Substitutions in a nanobody designed against bacterial cystathionine beta-lyase

Target, bacterial cystathionine beta-lyase: MNVLSMHALIGAYSSDGRVWMEELKKVLESNINLVYSFFQNEVQGVSLRKPEGTYVVVPNFENWCKVHGRTFDELLRSGVEVGVLWRDGRQFHIPYGIRLALGLPTQKLEEVLHRLKQYVL

Starting nanobody (numbered sequentially, not by an antibody scheme): QVQLQESGGGLVQAGGSLRLSCAASGSNIEDYVVGWYRQAPGKQRELVAVIFQEITLYADSVKGRFTISRDNAKNTVYLQMDSLRPEDTAVYYCNAENLDESPVDYWGQGTQVTVSS

Predicted starting complex, target first:
């Protein structure tokens, strides 16, 4: 008997959110791809590795800040001022990193990225 | 690493309302996928509602009657339960999962909701 298969099935039933969680992860994967493409194709000076096995996107703005002569705190505030939900990466021990919110409909994420490009970056 | 405490359960007549609270400590609740689950006697625990950032989802049995919400300043997730039915009688549990730690999750101790006919 495959004990792992039984526990995986039992886990799905005992945690009704497992099926729902997998659907959420698919939406988040799509949003990650959108953000990765944005920082690869539309913005210079921001480093971002496409995450594998995680659902967290923390682009690093160190080079961007140097090139544009802006402080990290100025960058953080400018995004917040245009309604971008992003979080200071220093609380996660990632200097110059900013975590982007991914838990939103893709059309709203596209608007967030548009505002970032037009008003912040 | 998050600790969860549910409150707000009680006895209510059918058609009435209750608001459940899931107060979090140790971490910012907005970073978690937070779900309300319920378990009636002799039944399996079932998902009721989930919130993550701006996404909410509901079980079909509670759509239009229950509303999940989050107050980040209070580090608390709520379940507003309206038009309650005897079939809603259960222990309600709050669950939080950080996607970076999946499938590790954290549970509250539960709060009893009893709907009398």
């Amino acid at each position: 008997m495959n004990v792992l298969s039984m526990h995986a099935l039992i886990g799905a039933y005992s945690s009704d959110g497992r099926v729902w969680m997998e659907e959420l992860k698919k939406v988040l994967e799509s949003n990650i791809n959108l953000v990765y493409s944005f920082f690869q194709n539309e913005v210079q000076g921001v480093s971002l590795r496409k995450p594998e096995g995680t659902y967290v996107v923390v682009p690093n703005f160190e080079n961007w800040c140097k090139v544009h002569g802006r402080t990290f705190d100025e960058l953080l505030r400018s995004g917040v001022e245009v309604g971008v939900l992003w979080r200071d990466g220093r609380q996660f021990h990632i200097p110059y990193g900013i975590r982007l919110a991914l838990g939103l409909p893709t059309q709203k994420l596209e608007e967030v990225l548009h505002r970032l490009k037009q008003y912040v970056l | 690493q998050v600790q969860l405490q549910e409150s707000g359960g009680g006895l209510v007549q059918a058609g009435g309302s209750l608001r459940l609270s899931c107060a979090a400590s140790g971490s910012n609740i907005e970073d978690y996928v937070v779900g309300w689950y319920r378990q009636a006697p002799g039944k399996q625990r079932e998902l009721v509602a989930v919130i993550f950032q701006e996404i909410t989802l509901y079980a079909d049995s509670v759509k239009g009657r229950f509303t999940i919400s989050r107050d980040n300043a209070k580090n608390t997730v709520y379940l507003q339960m309206d038009s309650l039915r005897p079939e809603d009688t259960a222990v309600y549990y709050c669950n939080a999962e950080n996607l970076d730690e999946s499938p590790v999750d954290y549970w509250g101790q539960g709060t009893q909701v009893t709907v009398s006919s």

All structures and effects described here were computed, and none was measured by experiment.

Design 1. Q53R+L99F changed two binder loops. Q53, in CDR2, lay against target A101 and G103 and hydrogen-bonded to the backbone of L102 and G103, while L99, in CDR3, contacted target M21 and Y55. The pair was predicted to be deleterious, and the starting design was kept. No reliable binding pose emerged. Either larger side chain may have been hard to accommodate, but their effects could not be separated.

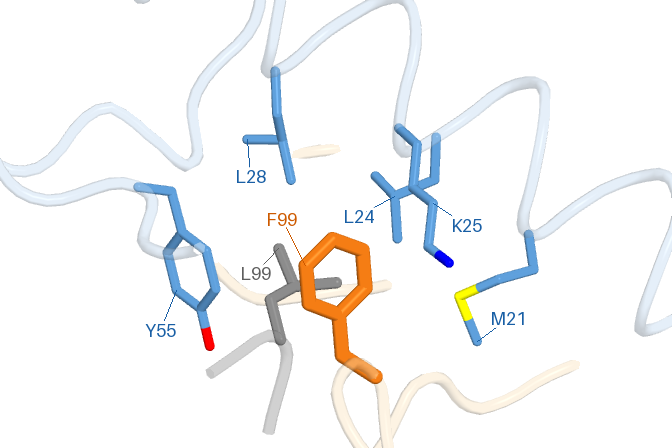
Binder L99F with target M21, L24, K25, L28 and Y55, showing the old side chain in gray, the new one in orange and target residues in blue. Here and below, any dashes link polar atoms that lie close in one sampled model; the text counts only contacts that most of the models share.

Design 2. V50M replaced a CDR2 valine that rested against target W20. This design ranked higher than the start and became the best design so far. M50 contacted the same tryptophan, while binder Q53 lost its contact with target A101. The longer, flexible methionine may fit the broad indole ring better than a short, branched valine, although it gained no new partner.

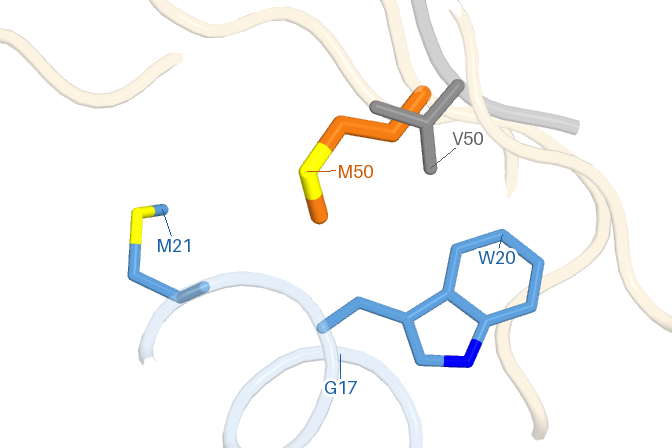
Binder V50M beside target G17, W20 and M21.

Design 3. V33I+F52V was made on the M50 background. Binder V33, in CDR1, contacted target M21 and L24, and binder F52, in CDR2, contacted target L24, L28 and G103. The substitutions were predicted to weaken binding greatly and were dropped. The variant could not be placed on the target with confidence. Removing the aromatic ring may have left a gap over the target's helical leucines, or isoleucine may have crowded the adjoining site.

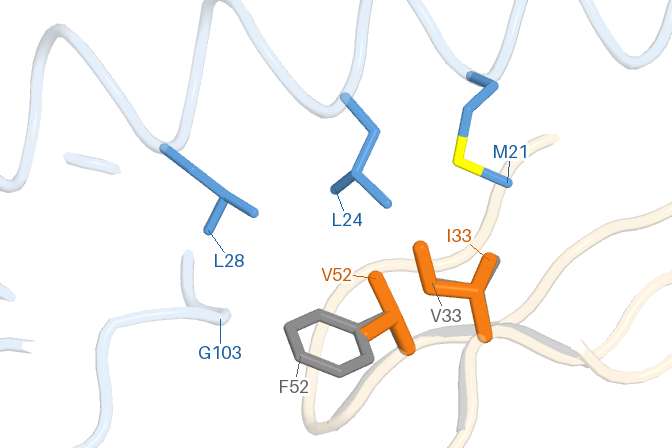
Binder V33I+F52V laid onto the earlier design's pose, with target M21, L24, L28 and G103.

Design 4. D100Q removed the charge from a CDR3 residue that only grazed target T54, Y55 and V56. The predicted effect was neutral, so D100 stayed. The glutamine settled against target T54, while binder framework residue L47 lost a contact with target D16. These changes may have offset each other, or both may have mattered little.

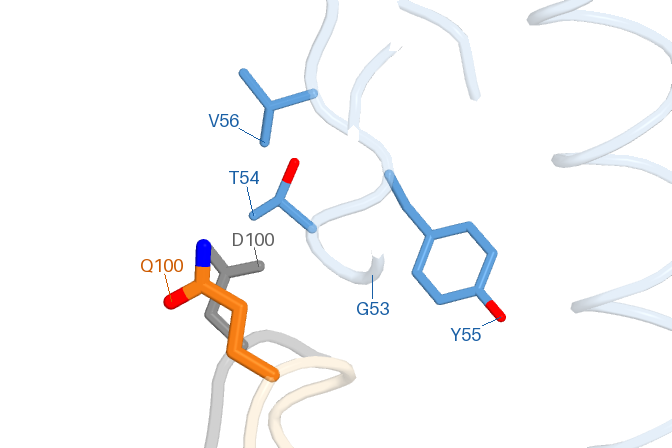
Binder D100Q near target G53, T54, Y55 and V56.

Design 5. I55V+L99G shortened two aliphatic side chains of the binder. I55, in CDR2, sat against target G103 and L104, and L99 now lay against target K25 and Y55. The design ranked far lower than the best design so far and was discarded. Its pose was too uncertain to assign contacts. Lost hydrophobic packing at either site is a plausible cause, and glycine, which lacks a side chain, may also have made CDR3 more mobile.

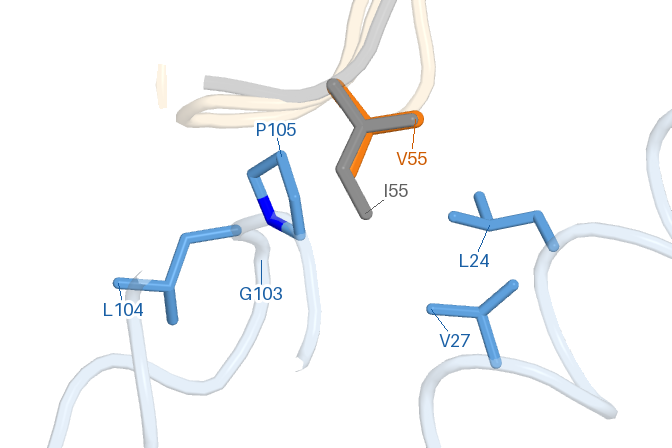
Binder I55V laid onto the earlier design's pose, with target L24, V27, G103, L104 and P105.

Design 6. E30Y put an aromatic ring in place of the CDR1 glutamate that formed a salt bridge with target R87. It was expected neither to help nor to hurt and was not adopted. Y30 only brushed target L85 and A101, and binder L47 lost its contact with target D16. However, binder D31 picked up a salt bridge to target R87, which may have compensated for the one removed.

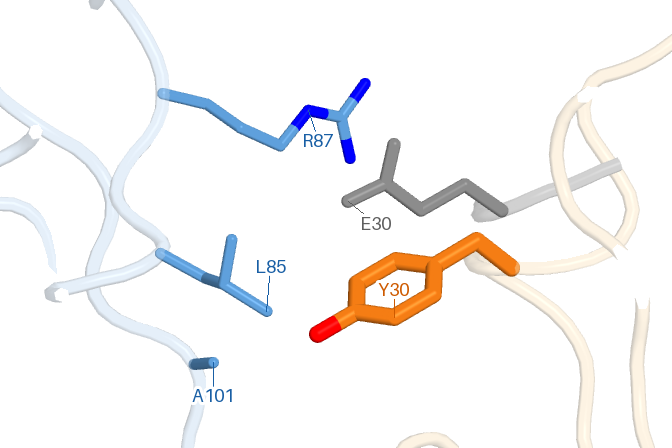
Binder E30Y with target L85, R87 and A101.

Design 7. Q53L+Y58N altered two CDR2 residues. Q53 lay against target G103 and hydrogen-bonded to its backbone, whereas Y58 had only marginal contact with target W20. A weaker binder was expected, and neither substitution was retained. L53 still touched target G103 but made no hydrogen bond, and N58 remained at the fringe of W20. Loss of the glutamine amide, which can satisfy exposed backbone groups as leucine cannot, seemed the likelier cause, though Q53L was not tested alone.

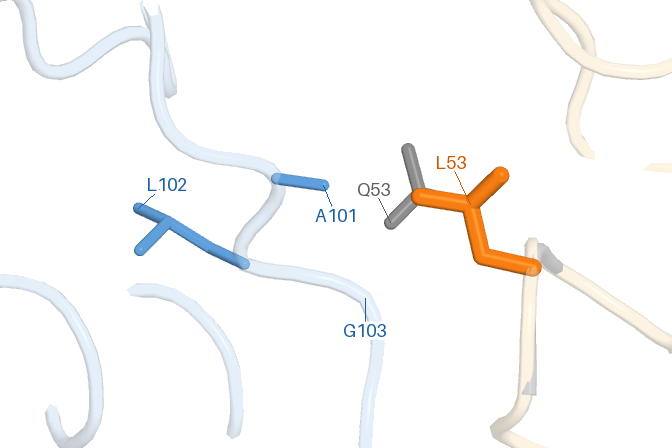
Binder Q53L next to target A101, L102 and G103.

Design 8. F52V+S102T combined substitutions in CDR2 and CDR3. Binder F52 covered target L24, L28 and G103, while binder S102 scarcely reached target K25. The combination was predicted to be strongly deleterious and was rejected. No dependable pose was obtained. Because design 3 shared both F52V and the large drop, suspicion fell on the missing phenylalanine ring, whose surface a valine cannot match. Both designs, however, carried a second substitution.

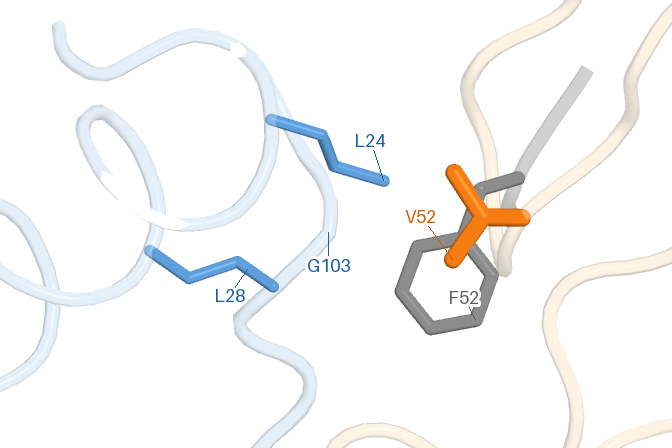
Binder F52V with target L24, L28 and G103.

Design 9. L57R introduced a positive charge at a CDR2 position where leucine contacted target W20. It was predicted to strengthen binding, and the best design so far now carried V50M+L57R. R57 kept the contact with W20 and also reached target E23, forming a salt bridge. Elsewhere, binder D31 gained a salt bridge with target R87. Arginine probably suits this helical surface because its aliphatic stem can lie along the tryptophan while its charged tip meets the glutamate about one turn away.

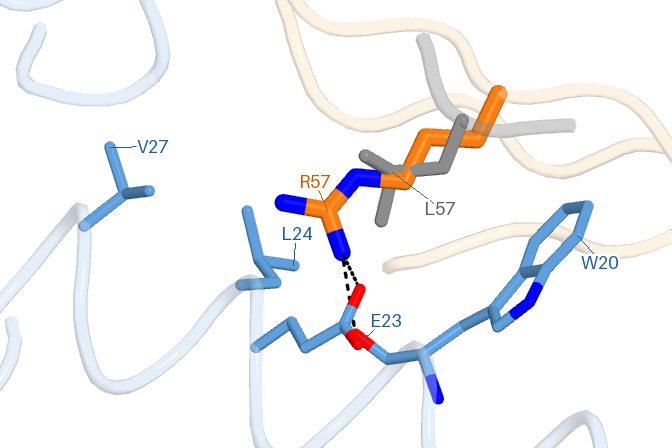
Binder L57R with target W20, E23, L24 and V27.

Design 10. S102E replaced the CDR3 serine, which in the best design so far hydrogen-bonded to target K25. The ranking was essentially unchanged, and serine was kept. Despite its complementary charge, E102 formed no salt bridge with the lysine and had no persistent target contact. The serine's hydrogen bond therefore appeared to contribute little, as is common where water competes for polar groups.

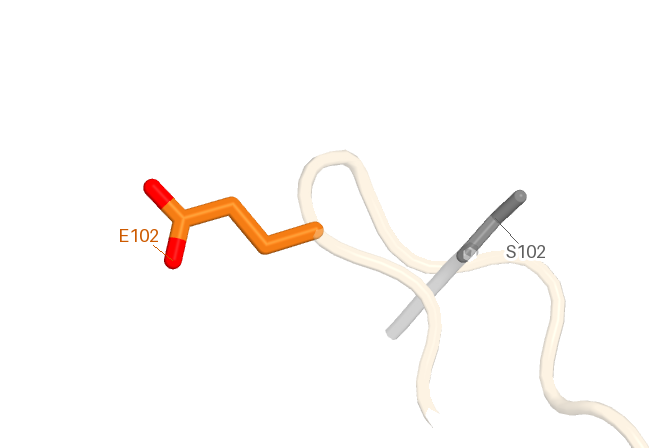
Binder S102E, with the old binder laid onto the new pose and no target residue close enough to draw.

Design 11. V33I+F52M again changed the binder residues that shared target L24, with V33 also touching target M21 and F52 touching target L28 and G103. This pair was expected to hurt substantially and was not carried forward. The binding pose could not be established. Methionine, though hydrophobic, may be a poor replacement for a flat, rigid ring. Yet V33I also appeared in design 3, so crowding at position 33 remained a possible explanation as well.

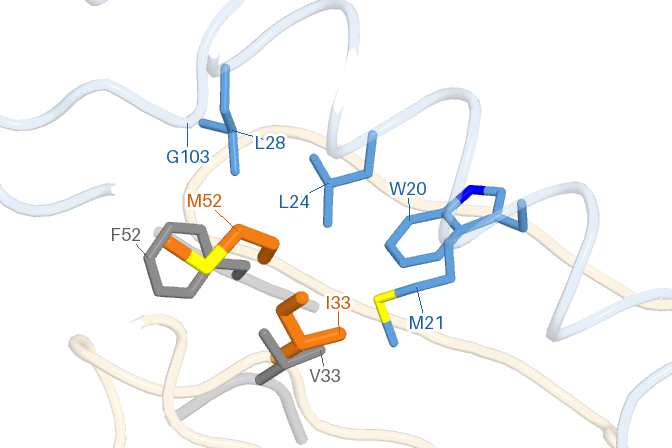
Binder V33I+F52M with target W20, M21, L24, L28 and G103.

Design 12. V104L enlarged a CDR3 residue that had no consistent contact with the target. The substitution was predicted to be neutral and was left out. The leucine likewise found no partner, suggesting that this binder position lay outside the interface, where extra hydrophobic surface offered nothing.

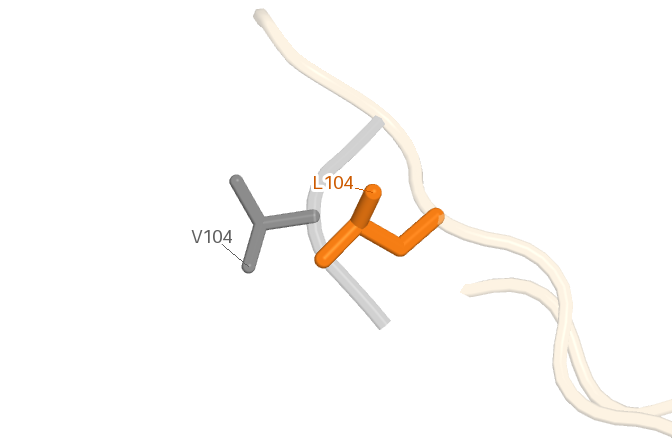
Binder V104L, with no target residue near enough to be shown.

Design 13. E30D preserved the charge but shortened the binder side chain that paired with target R87. The design ranked about level with the best design so far, which retained E30. D30 made no stable target contact, presumably because it was one methylene group shorter. Together with E30Y, this indicated that the salt bridge from position 30 was dispensable, at least with binder D31 present.

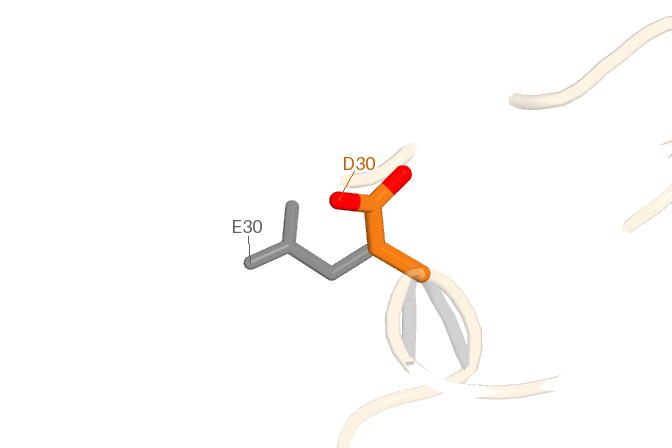
Binder E30D, with the old binder laid onto the new pose and no target residue within drawing range.

Design 14. Y58S removed the CDR2 ring that skimmed target W20. No appreciable change in binding was predicted, and the substitution was not kept. S58 was just as peripheral to W20 as the tyrosine had been. Tolerance of a small polar residue here supported, without proving, the inference that Q53L caused the decline in design 7.

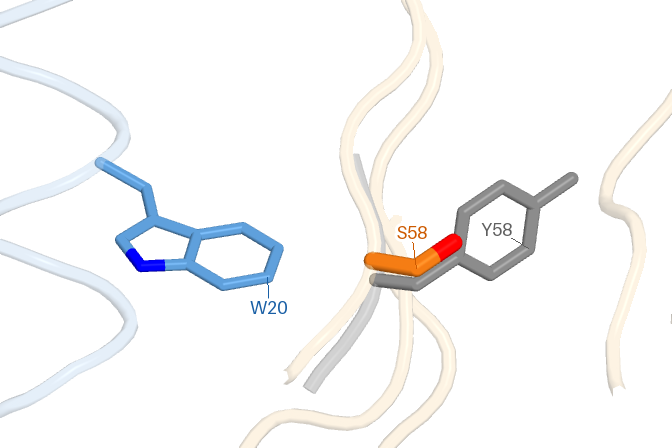
Binder Y58S near target W20.

Design 15. L99T placed a smaller, more polar residue at the CDR3 position that contacted target K25 and Y55. Binding was predicted to weaken, so leucine remained. T99 made only glancing contact with target L28 and Y55, although binder Q53 regained its contact with target A101. Threonine probably lacked the reach and nonpolar surface to pack against the tyrosine. Designs 1 and 5, which included phenylalanine and glycine here, were also consistent with a preference for a medium-sized aliphatic side chain.

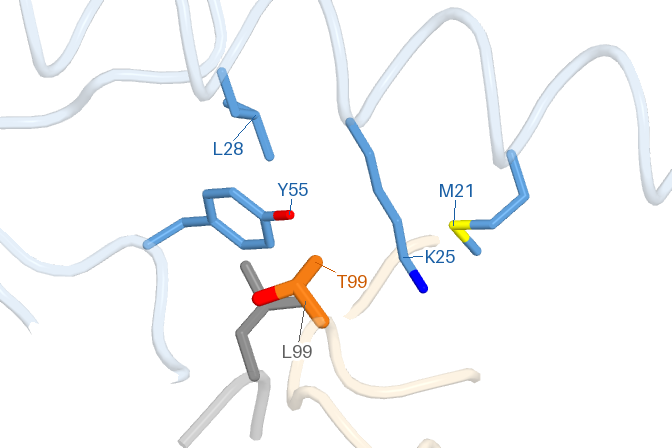
Binder L99T with target M21, K25, L28 and Y55.

Design 16. D31W+Y58V replaced the CDR1 aspartate that formed salt bridges with target R87 and R99, along with the CDR2 tyrosine at the edge of target W20. The pair was predicted to be beneficial, and both substitutions were adopted. W31 lay against target R87, R99, L100 and A101, whereas V58 still hardly touched W20. Binder Q53 also gained contact with target A101, and binder L99 with target M21. An indole can stack against arginine side chains, and this broader packing may have outweighed the two lost salt bridges. The contacts and the neutral Y58S result pointed to D31W, but no design isolated it.

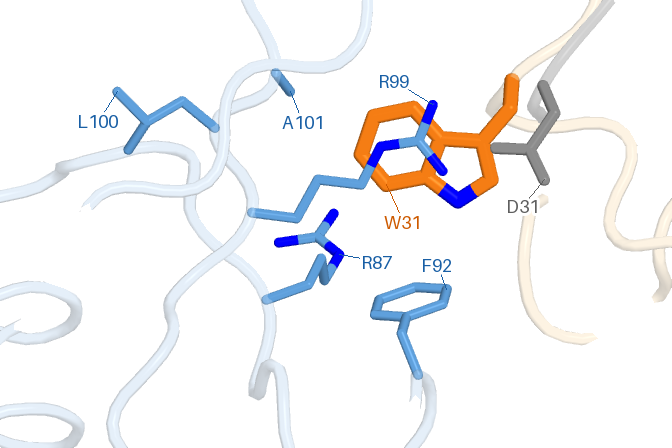
Binder D31W with target R87, F92, R99, L100 and A101.

Design 16 was the best overall. It carried D31W+V50M+L57R+Y58V, ranked far higher than the starting nanobody and had a confidently predicted interface.

Final nanobody: QVQLQESGGGLVQAGGSLRLSCAASGSNIEWYVVGWYRQAPGKQRELVAMIFQEITRVADSVKGRFTISRDNAKNTVYLQMDSLRPEDTAVYYCNAENLDESPVDYWGQGTQVTVSS

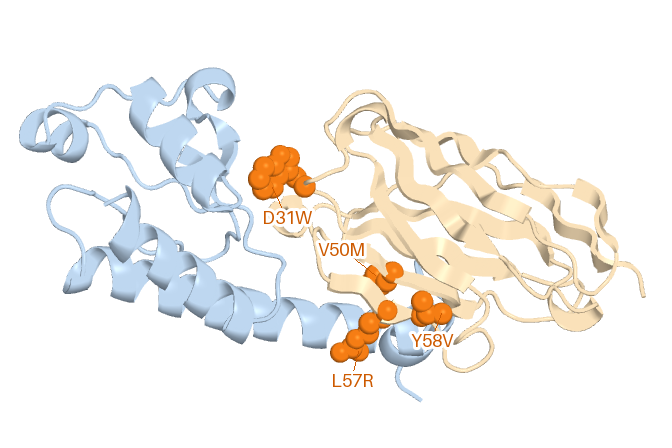
The final complex, with the target in pale blue, the binder in pale orange and side chains that differ from the start as orange spheres.

The predictions favored a binder that covers the target's hydrophobic helical face at W20, M21, L24 and L28. On the binder, this meant valine at 33, methionine at 50 and aromatic phenylalanine at 52, with leucine at 99 extending to target K25 and Y55. Arginine was preferred at 57, where it combined packing on target W20 with a salt bridge to E23. Along the target loop from A101 to L104, binder Q53 and the backbone of E54 supplied hydrogen bonds, and I55 added nonpolar contact. Tryptophan at binder position 31 appeared to suit the surface around target R87 and R99, although it was assessed only together with Y58V.

The predictions disfavored threonine at binder position 99 and, most strongly, the paired substitutions that removed F52 or shortened I55 and L99 together. Designs that enlarged V33 or replaced the Q53 amide also ranked lower, though each held a second substitution. Binder positions 30, 58, 100, 102 and 104 tolerated the single substitutions tried but gained nothing from them, so the predictions favor preserving the central hydrophobic packing and the hydrogen bonds to the target backbone while adding contacts directly beside them.